The target was a bacterial BON domain-containing protein, or possibly one domain of it, with this sequence: MDQKENQTDLKITQQIRQSVMADGSLSFTAKNVKIITAGGKVTLRGPVKTDAERSAIEAAARKVAGVSQVDNQIEVKK

The site spanned helices, loops and strands, and was rich in lysine and arginine. The binder was an antibody Fv, whose heavy and light chains began as: VH: QVQLKQSGPGLVQPSQSLSITCTVSGFSLRKHQMHWVRQSPGKGLEWLGVIDNKGDTEYNTPFTSRLSINKDNSKSQVFFKMNSLQSNDTAIYYCARSDNGGDIGLDYWGQGTLVTVSA VL: DILLTQSPVILSVSPGERVSFSCRASQSLEDDLHWYQQRTNGSPRLLIKYSSDLVDGIPSRFSGSGSGTDFTLSINSVESEDIADYYCQQIYEVPFTFGAGTKLELK

Modelled complex:
Amino acid sequence: MDQKENQTDLKITQQIRQSVMADGSLSFTAKNVKIITAGGKVTLRGPVKTDAERSAIEAAARKVAGVSQVDNQIEVKK
Amino acid sequence: QVQLKQSGPGLVQPSQSLSITCTVSGFSLRKHQMHWVRQSPGKGLEWLGVIDNKGDTEYNTPFTSRLSINKDNSKSQVFFKMNSLQSNDTAIYYCARSDNGGDIGLDYWGQGTLVTVSA
Amino acid sequence: DILLTQSPVILSVSPGERVSFSCRASQSLEDDLHWYQQRTNGSPRLLIKYSSDLVDGIPSRFSGSGSGTDFTLSINSVESEDIADYYCQQIYEVPFTFGAGTKLELK
């Protein structure tokens, strides 16, 4: 799917990804979740190992300026 | 221009250790993840593990007890060490680069190191 | 571990023909599947990311499609330089497994 992003959405995605990649408490799997920003709405997808990781990634997304909504589609797989 | 150049021995005796150095240029190990993949006739392409920008590692489960990946950012080198080699570890071993953010696309690969484990 | 089944094992085509490569996953990957080319004596070369995103520098005759469990790589007009083995890789979860490959050869 061709997803058109503006510069603000690209900056939001990059800031979230940088925050997630810097978090030493996250497993490698959690660091590689997909982050999609469109119009300030952030969609998070992919597997993580624990509910704590799912929550930490959502929290990281919500802290970034310009984020109006977080749609957390992350799946916890034991 | 991005380059990954591999070293290491070609012939290894059973039960010995394998060490390969991947020396990179044209990018920073502080900004990229480095993966190791091997290729053998019996198992094809097999992902072995990764070291991320901060030095955190993840290994494919069968290798966790005998595989160690390390790096030196200032020397632009990634080090692969695997212990207790057996004949089924005969393969071409590759280092490969991916982006630091959620994209495991292995966009640049080393030339490969053929490792033969003799009887 | 996620199993990727590539078919057929060998594709034999004439130059200029359209060819398609199949990769089927043992569980949904969404679009987390990449395609690689490997020429004889070469290292793998990344062609397609996320099922359909053509990598910069890859000829436009290559394309990818699919999601979930069924994925296709296509070459719309095969050239002699395309003779190679083709592999899919899932990046949905660790370990990032590969398919066994499909060999493309000329008739």

Numbering runs sequentially along each chain rather than by an antibody scheme. Antibody residues are marked heavy or light, and all others are the target's. The structures and outcomes are all model predictions, and experiments might show otherwise.

At the start, both chains gathered around the target's Phe28. Heavy Asp52 and heavy Asp56 formed salt bridges with Lys31, while acidic light-chain residues paired with Lys34, Arg45 and Lys77.

The first trial, light Phe96→Trp, enlarged a CDR-L3 ring that lay against Phe28. By the model, binding was about as likely as before, so the starting design was kept. The tryptophan still met Phe28, and new heavy-chain contacts with Met21 and Phe28 brought no evident benefit.

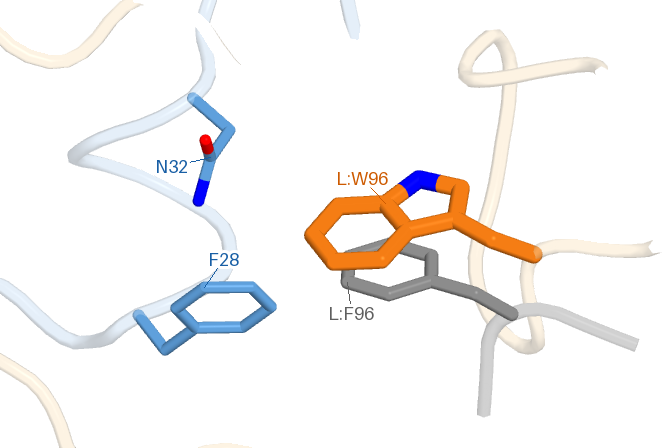
Light Phe96→Trp, with the old side chain in gray, the new one in orange, and target Phe28 and Asn32 in blue. Dashes in these pictures mark polar contacts in a single prediction; the description keeps to bonds found in a majority of the models.

Trial 2 made light Asp53→Thr in CDR-L2, where the aspartate had no lasting contact with the target. The predicted chance of binding hardly moved, and the replacement was dropped. Threonine found no partner either.

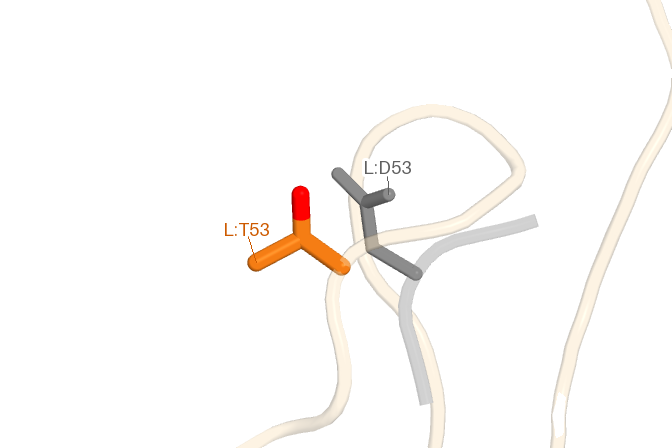
Light Asp53→Thr, with no target residue near enough to draw.

Trial 3 combined light Asp53→Thr with heavy Lys31→Ser and heavy Gly101→Gln. Of the old residues, only the glycine, in CDR-H3, engaged the target, through a backbone hydrogen bond to Arg17. The model rated the variant about as likely to bind as the start, which stayed. Glutamine kept the bond, as might be expected of a main-chain interaction, and the other positions remained out of contact.

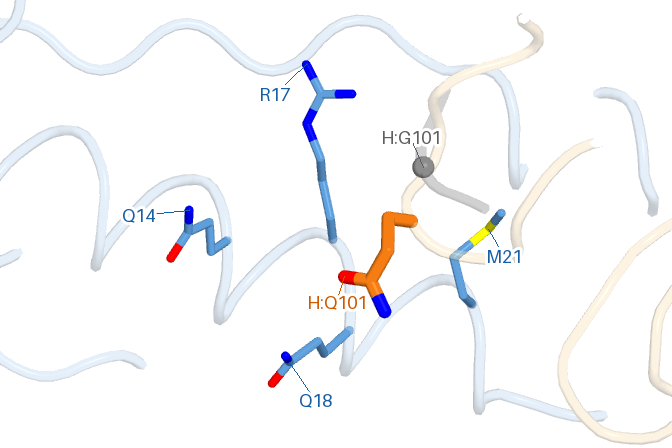
Heavy Gly101→Gln beside target Gln14, Arg17, Gln18 and Met21.

In trial 4, light Glu93→Gln neutralized the CDR-L3 partner of Lys77. Modelled binding was no more or less likely, and glutamate was retained. The glutamine only grazed Lys77, while light Tyr50 settled against Lys34. The salt bridge was probably either minor or compensated.

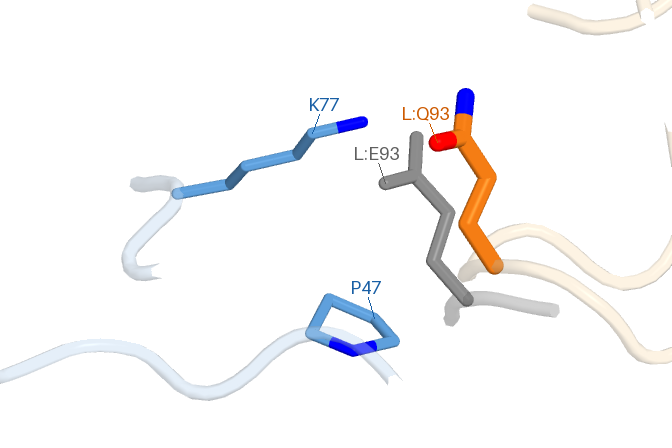
Light Glu93→Gln with target Pro47 and Lys77.

Trial 5 paired heavy Asp52→Tyr, at the CDR-H2 salt bridge to Lys31, with heavy Gly101→Lys, at the backbone bond to Arg17. This variant was far less likely to bind, by the model, and was discarded. It could not be placed reliably on the target, so its contacts were unknown. Trading the acid for a bulky ring could have been responsible, as could putting a positive charge near Arg17.

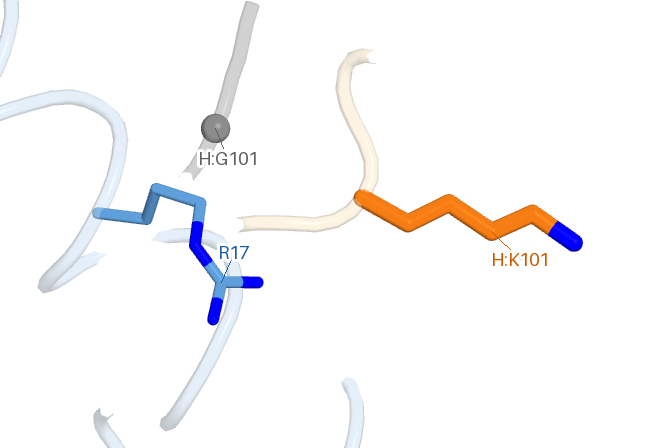
Heavy Gly101→Lys near target Arg17, with the variant laid onto the earlier design's pose.

Trial 6 made heavy Gly102→Val, heavy Gly105→Tyr and light Glu30→Leu. The first glycine brushed Arg17, Lys31 and Asn32, the second had no stable contact, and the glutamate paired with Arg45. The computed likelihood of binding stayed about level, and none was kept. Valine leaned on Arg17, leucine lay along Arg45, and tyrosine found no partner. Heavy Gly101 lost its bond to Arg17 and light Asp31 its bridge to Lys34, so gains and losses may have cancelled.

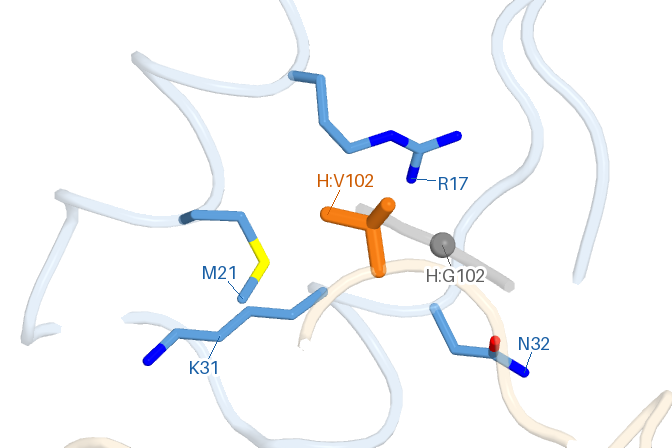
Heavy Gly102→Val among target Arg17, Met21, Lys31 and Asn32.

Trial 7 tested heavy Gly101→Pro, at the Arg17 bond, and heavy Ile104→Met, where isoleucine touched Phe28 and Asn32. The model saw little difference, leaving the start in place. Methionine covered the same residues, while proline barely reached Arg17, suggesting that the backbone bond was dispensable in this pose.

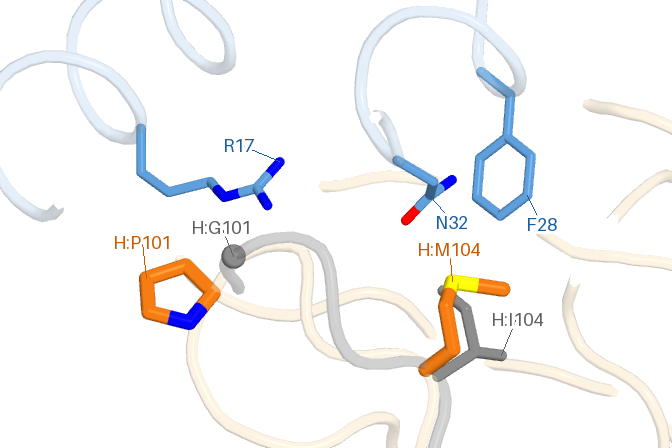
Heavy Ile104→Met and heavy Gly101→Pro with target Arg17, Phe28 and Asn32.

Trial 8 brought together heavy Gly101→Gln, heavy Asp103→Glu and light Asp32→Phe. The glycine bonded to Arg17, the heavy-chain aspartate skimmed Asn32, and the light-chain one, in CDR-L1, had no regular partner. By the model, the result was far more likely to bind, and it became the best design so far.

The pose shifted. Light Phe32 lay across Arg45, Gly46 and Pro47, heavy Glu103 formed a salt bridge with Arg17, and heavy Gln101 kept the backbone bond. Elsewhere, contacts formed with Met21 and Lys34, and the bridges to Lys49 and Lys77 disappeared. The ring plausibly suited the flat strand surface around a glycine, and the longer acid had more reach. Glutamine had done little in trial 3, but no replacement here was tested alone.

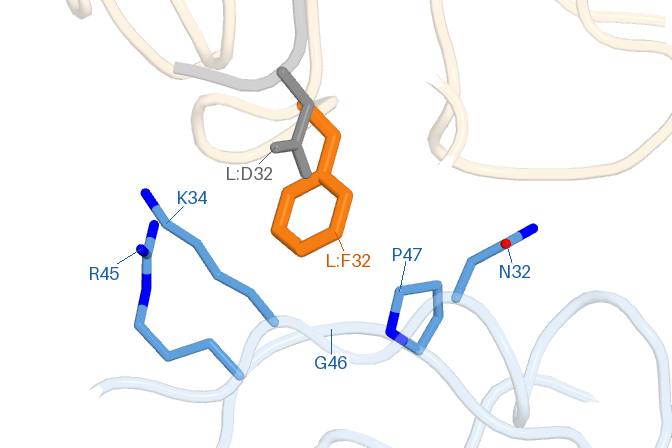
Light Asp32→Phe with target Asn32, Lys34, Arg45, Gly46 and Pro47.

Trial 9 made light Glu30→Tyr, removing an acid now close to Glu75, and light Phe32→Trp, enlarging the ring over Arg45, Gly46 and Pro47. Predicted binding became far less likely, and both were rejected. Tyrosine touched and hydrogen-bonded to Glu75, while tryptophan kept Gly46 and Pro47 but lost Arg45. The larger ring may have fitted poorly, or the acid may have been missed near Arg45.

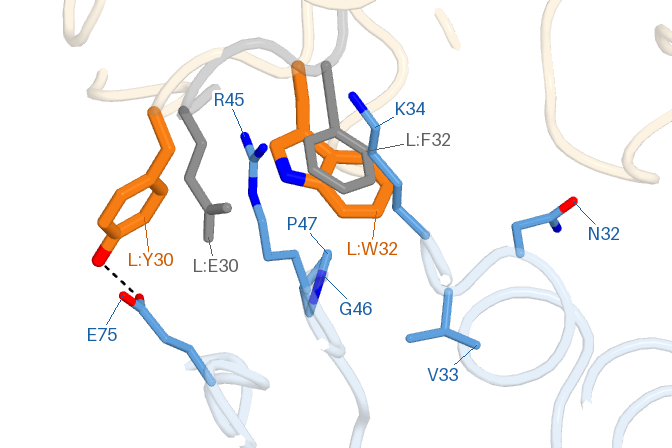
Light Phe32→Trp and light Glu30→Tyr with target residues including Arg45, Gly46, Pro47 and Glu75.

Trial 10 introduced heavy Lys31→Tyr and heavy Asn53→Tyr. The lysine had grazed Met21, and the asparagine had hydrogen-bonded to its backbone. The variant was, by the model, about as likely to bind as the best design so far, and was set aside. Heavy Tyr31 made no lasting contact. Heavy Tyr53 rested on Met21 and bonded to the backbone of Met21 and Ala22, so the contacts did not explain the lack of gain.

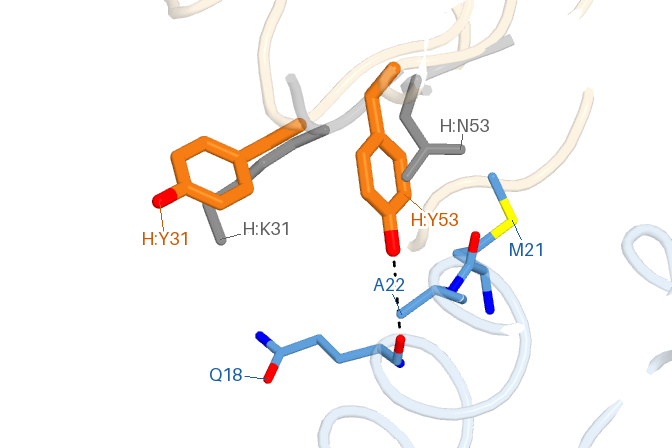
Heavy Asn53→Tyr and heavy Lys31→Tyr with target Gln18, Met21 and Ala22.

Trial 11 made heavy Gly102→Val alone, at a glycine that lightly touched Arg17 and Lys31. The model judged it far more likely to bind, and it was carried forward. Valine nestled against Gln3, Thr13 and Gln14 and made a backbone hydrogen bond to Arg17, although heavy Asn53 lost its bond to Met21. It probably filled a space beside the helix. The same replacement had brought no net gain in trial 6, so either it needed the shifted pose or its companions there had masked it.

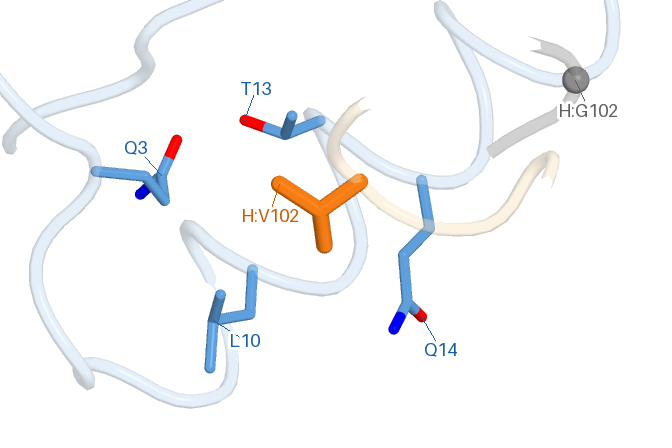
Heavy Gly102→Val with target Gln3, Leu10, Thr13 and Gln14, the old binder laid onto the new pose.

Trial 12 enlarged two CDR-L3 residues with light Ile91→Phe and light Val94→Ile. The isoleucine held Asn32 by packing and a backbone hydrogen bond, and the valine just reached Phe28 and Thr29. Binding was less likely in the model, and neither was kept. Light Phe91 preserved the Asn32 contacts and light Ile94 met Phe28, but light Phe32 came off Lys34 and light Phe96 off Phe28. The added bulk may have displaced these neighbors.

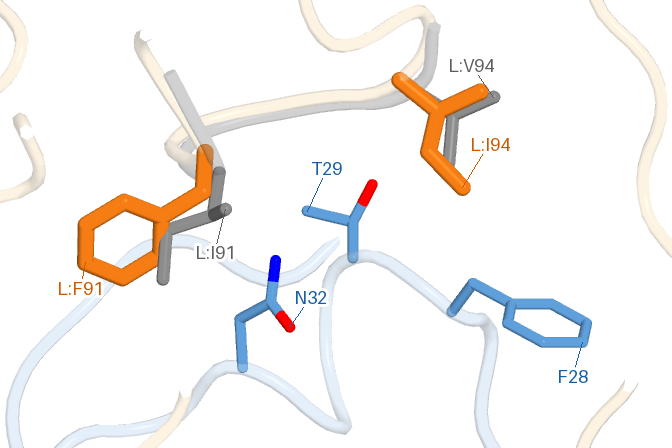
Light Ile91→Phe and light Val94→Ile with target Phe28, Thr29 and Asn32.

Trial 13 made heavy Asn53→Gln and heavy Asp56→Ile in CDR-H2. By now the asparagine only brushed Met21 and Ala22, and the aspartate Gly24 and Phe28. The pair made binding more likely, by the model, giving a new best design so far. Glutamine lay against Met21 and bonded to its backbone, isoleucine covered Gly24 and Phe28, and heavy Lys54 bonded to the backbone of Ala22. Longer reach and a nonpolar surface beside Phe28 could each have helped.

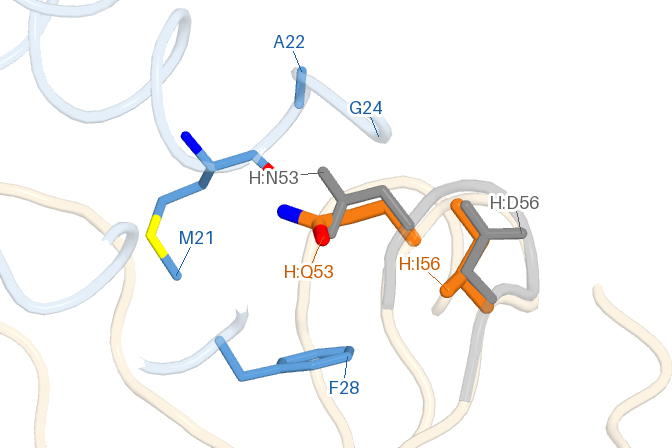
Heavy Asp56→Ile and heavy Asn53→Gln with target Met21, Ala22, Gly24 and Phe28.

Trial 14 revisited light Asp53→Thr, the aspartate now bridging to Lys34 but also lying near Asp2. The predicted likelihood of binding was essentially unchanged, and aspartate stayed. Threonine scarcely touched Asp2. Removing an attraction and a repulsion together may have balanced out.

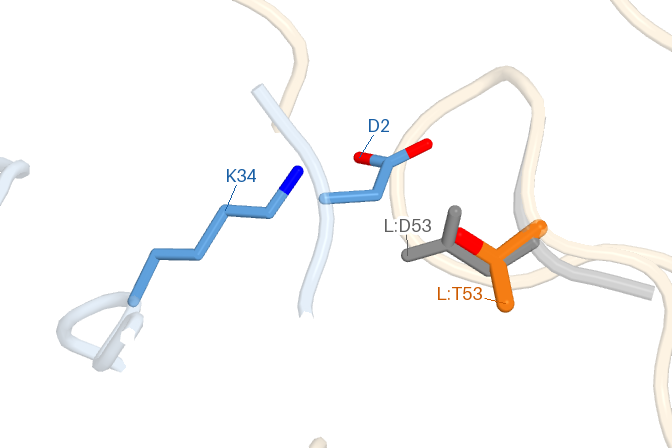
Light Asp53→Thr with target Asp2 and Lys34.

Trial 15 combined heavy Glu58→Asp, shortening a side chain on Phe28, with light Tyr92→Leu, removing a ring from Pro47. The model found this variant less likely to bind, and it was dropped. Both new residues kept those partners, but heavy Ile56 lost its packing against Phe28, light Phe32 against Lys34 and light Ile91 against Asn32. Although light Phe32 picked up Val33, the smaller side chains seemed to loosen the wider fit.

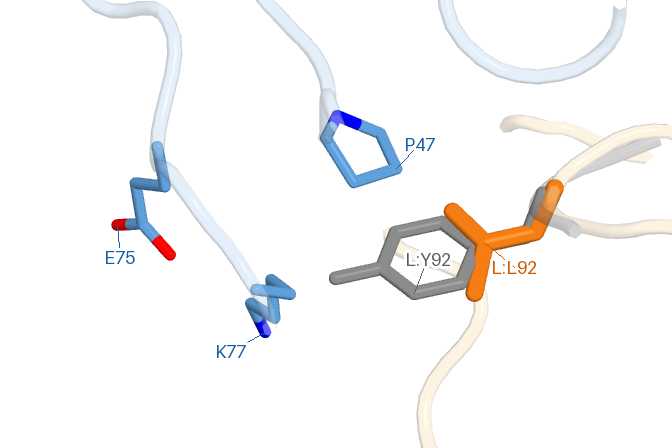
Light Tyr92→Leu with target Pro47, Glu75 and Lys77.

Trial 16 made light Ile91→Thr, at the residue that packed against Asn32 and bonded to it through the backbone. By the model, the variant was far less likely to bind, so isoleucine was retained. Threonine had no stable target contact. Heavy Gln33 gained a hydrogen bond to Asn32, but some heavy-chain packing on Met21, Gly24 and Phe28 was lost. A smaller, polar side chain apparently could not keep this part of the interface seated.

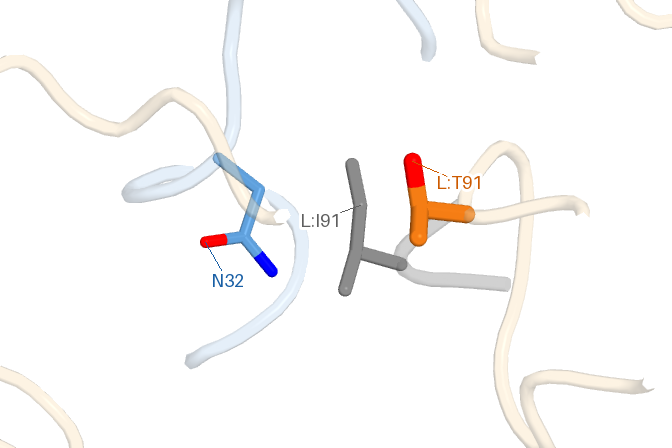
Light Ile91→Thr with target Asn32.

The best design overall came from trial 13 and was predicted to be far more likely to bind than the start, with a confidently modelled interface. It carried Asn53→Gln, Asp56→Ile, Gly101→Gln, Gly102→Val and Asp103→Glu in the heavy chain and Asp32→Phe in the light chain. Its sequence was: VH: QVQLKQSGPGLVQPSQSLSITCTVSGFSLRKHQMHWVRQSPGKGLEWLGVIDQKGITEYNTPFTSRLSINKDNSKSQVFFKMNSLQSNDTAIYYCARSDNQVEIGLDYWGQGTLVTVSA VL: DILLTQSPVILSVSPGERVSFSCRASQSLEDFLHWYQQRTNGSPRLLIKYSSDLVDGIPSRFSGSGSGTDFTLSINSVESEDIADYYCQQIYEVPFTFGAGTKLELK

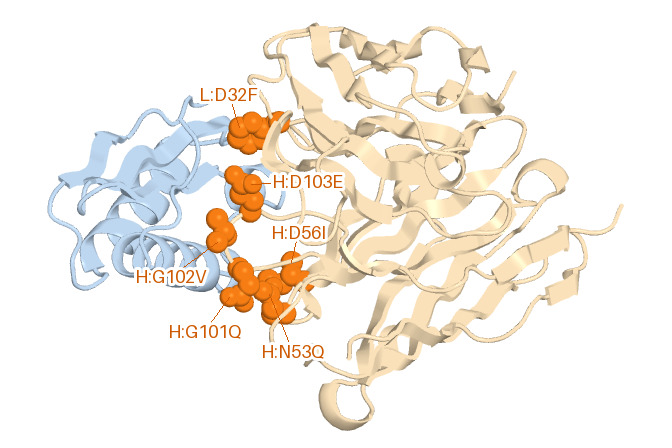
The final complex, with the target pale blue, the binder pale orange and the side chains that differ from the start as orange spheres.

Against this target, the predictions favored closely fitted nonpolar side chains. The clearest evidence, from single replacements, supported valine over glycine at heavy 102, finally against Gln3 and Leu10, and isoleucine over threonine at light 91, against Asn32. Combined replacements pointed to phenylalanine at light 32 over Gly46 and Pro47, tyrosine at light 92 on Pro47, glutamine at heavy 53 on Met21, and isoleucine at heavy 56 in the cluster around Phe28. The favored design also faced the basic residues with acids: heavy Asp52 at Lys31, light Glu30 and light Asp31 at Arg45, and heavy Glu103, which ended up at Lys34.

The predictions argued against a small polar residue at light 91. Less certainly, since the replacements came in pairs, they disfavored extra bulk at light 32, 91 and 94, tyrosine in place of the acid at heavy 52 or light 30, lysine at heavy 101, and smaller side chains at heavy 58 and light 92. An added contact was often not enough to make modelled binding more likely, particularly when neighboring contacts were lost.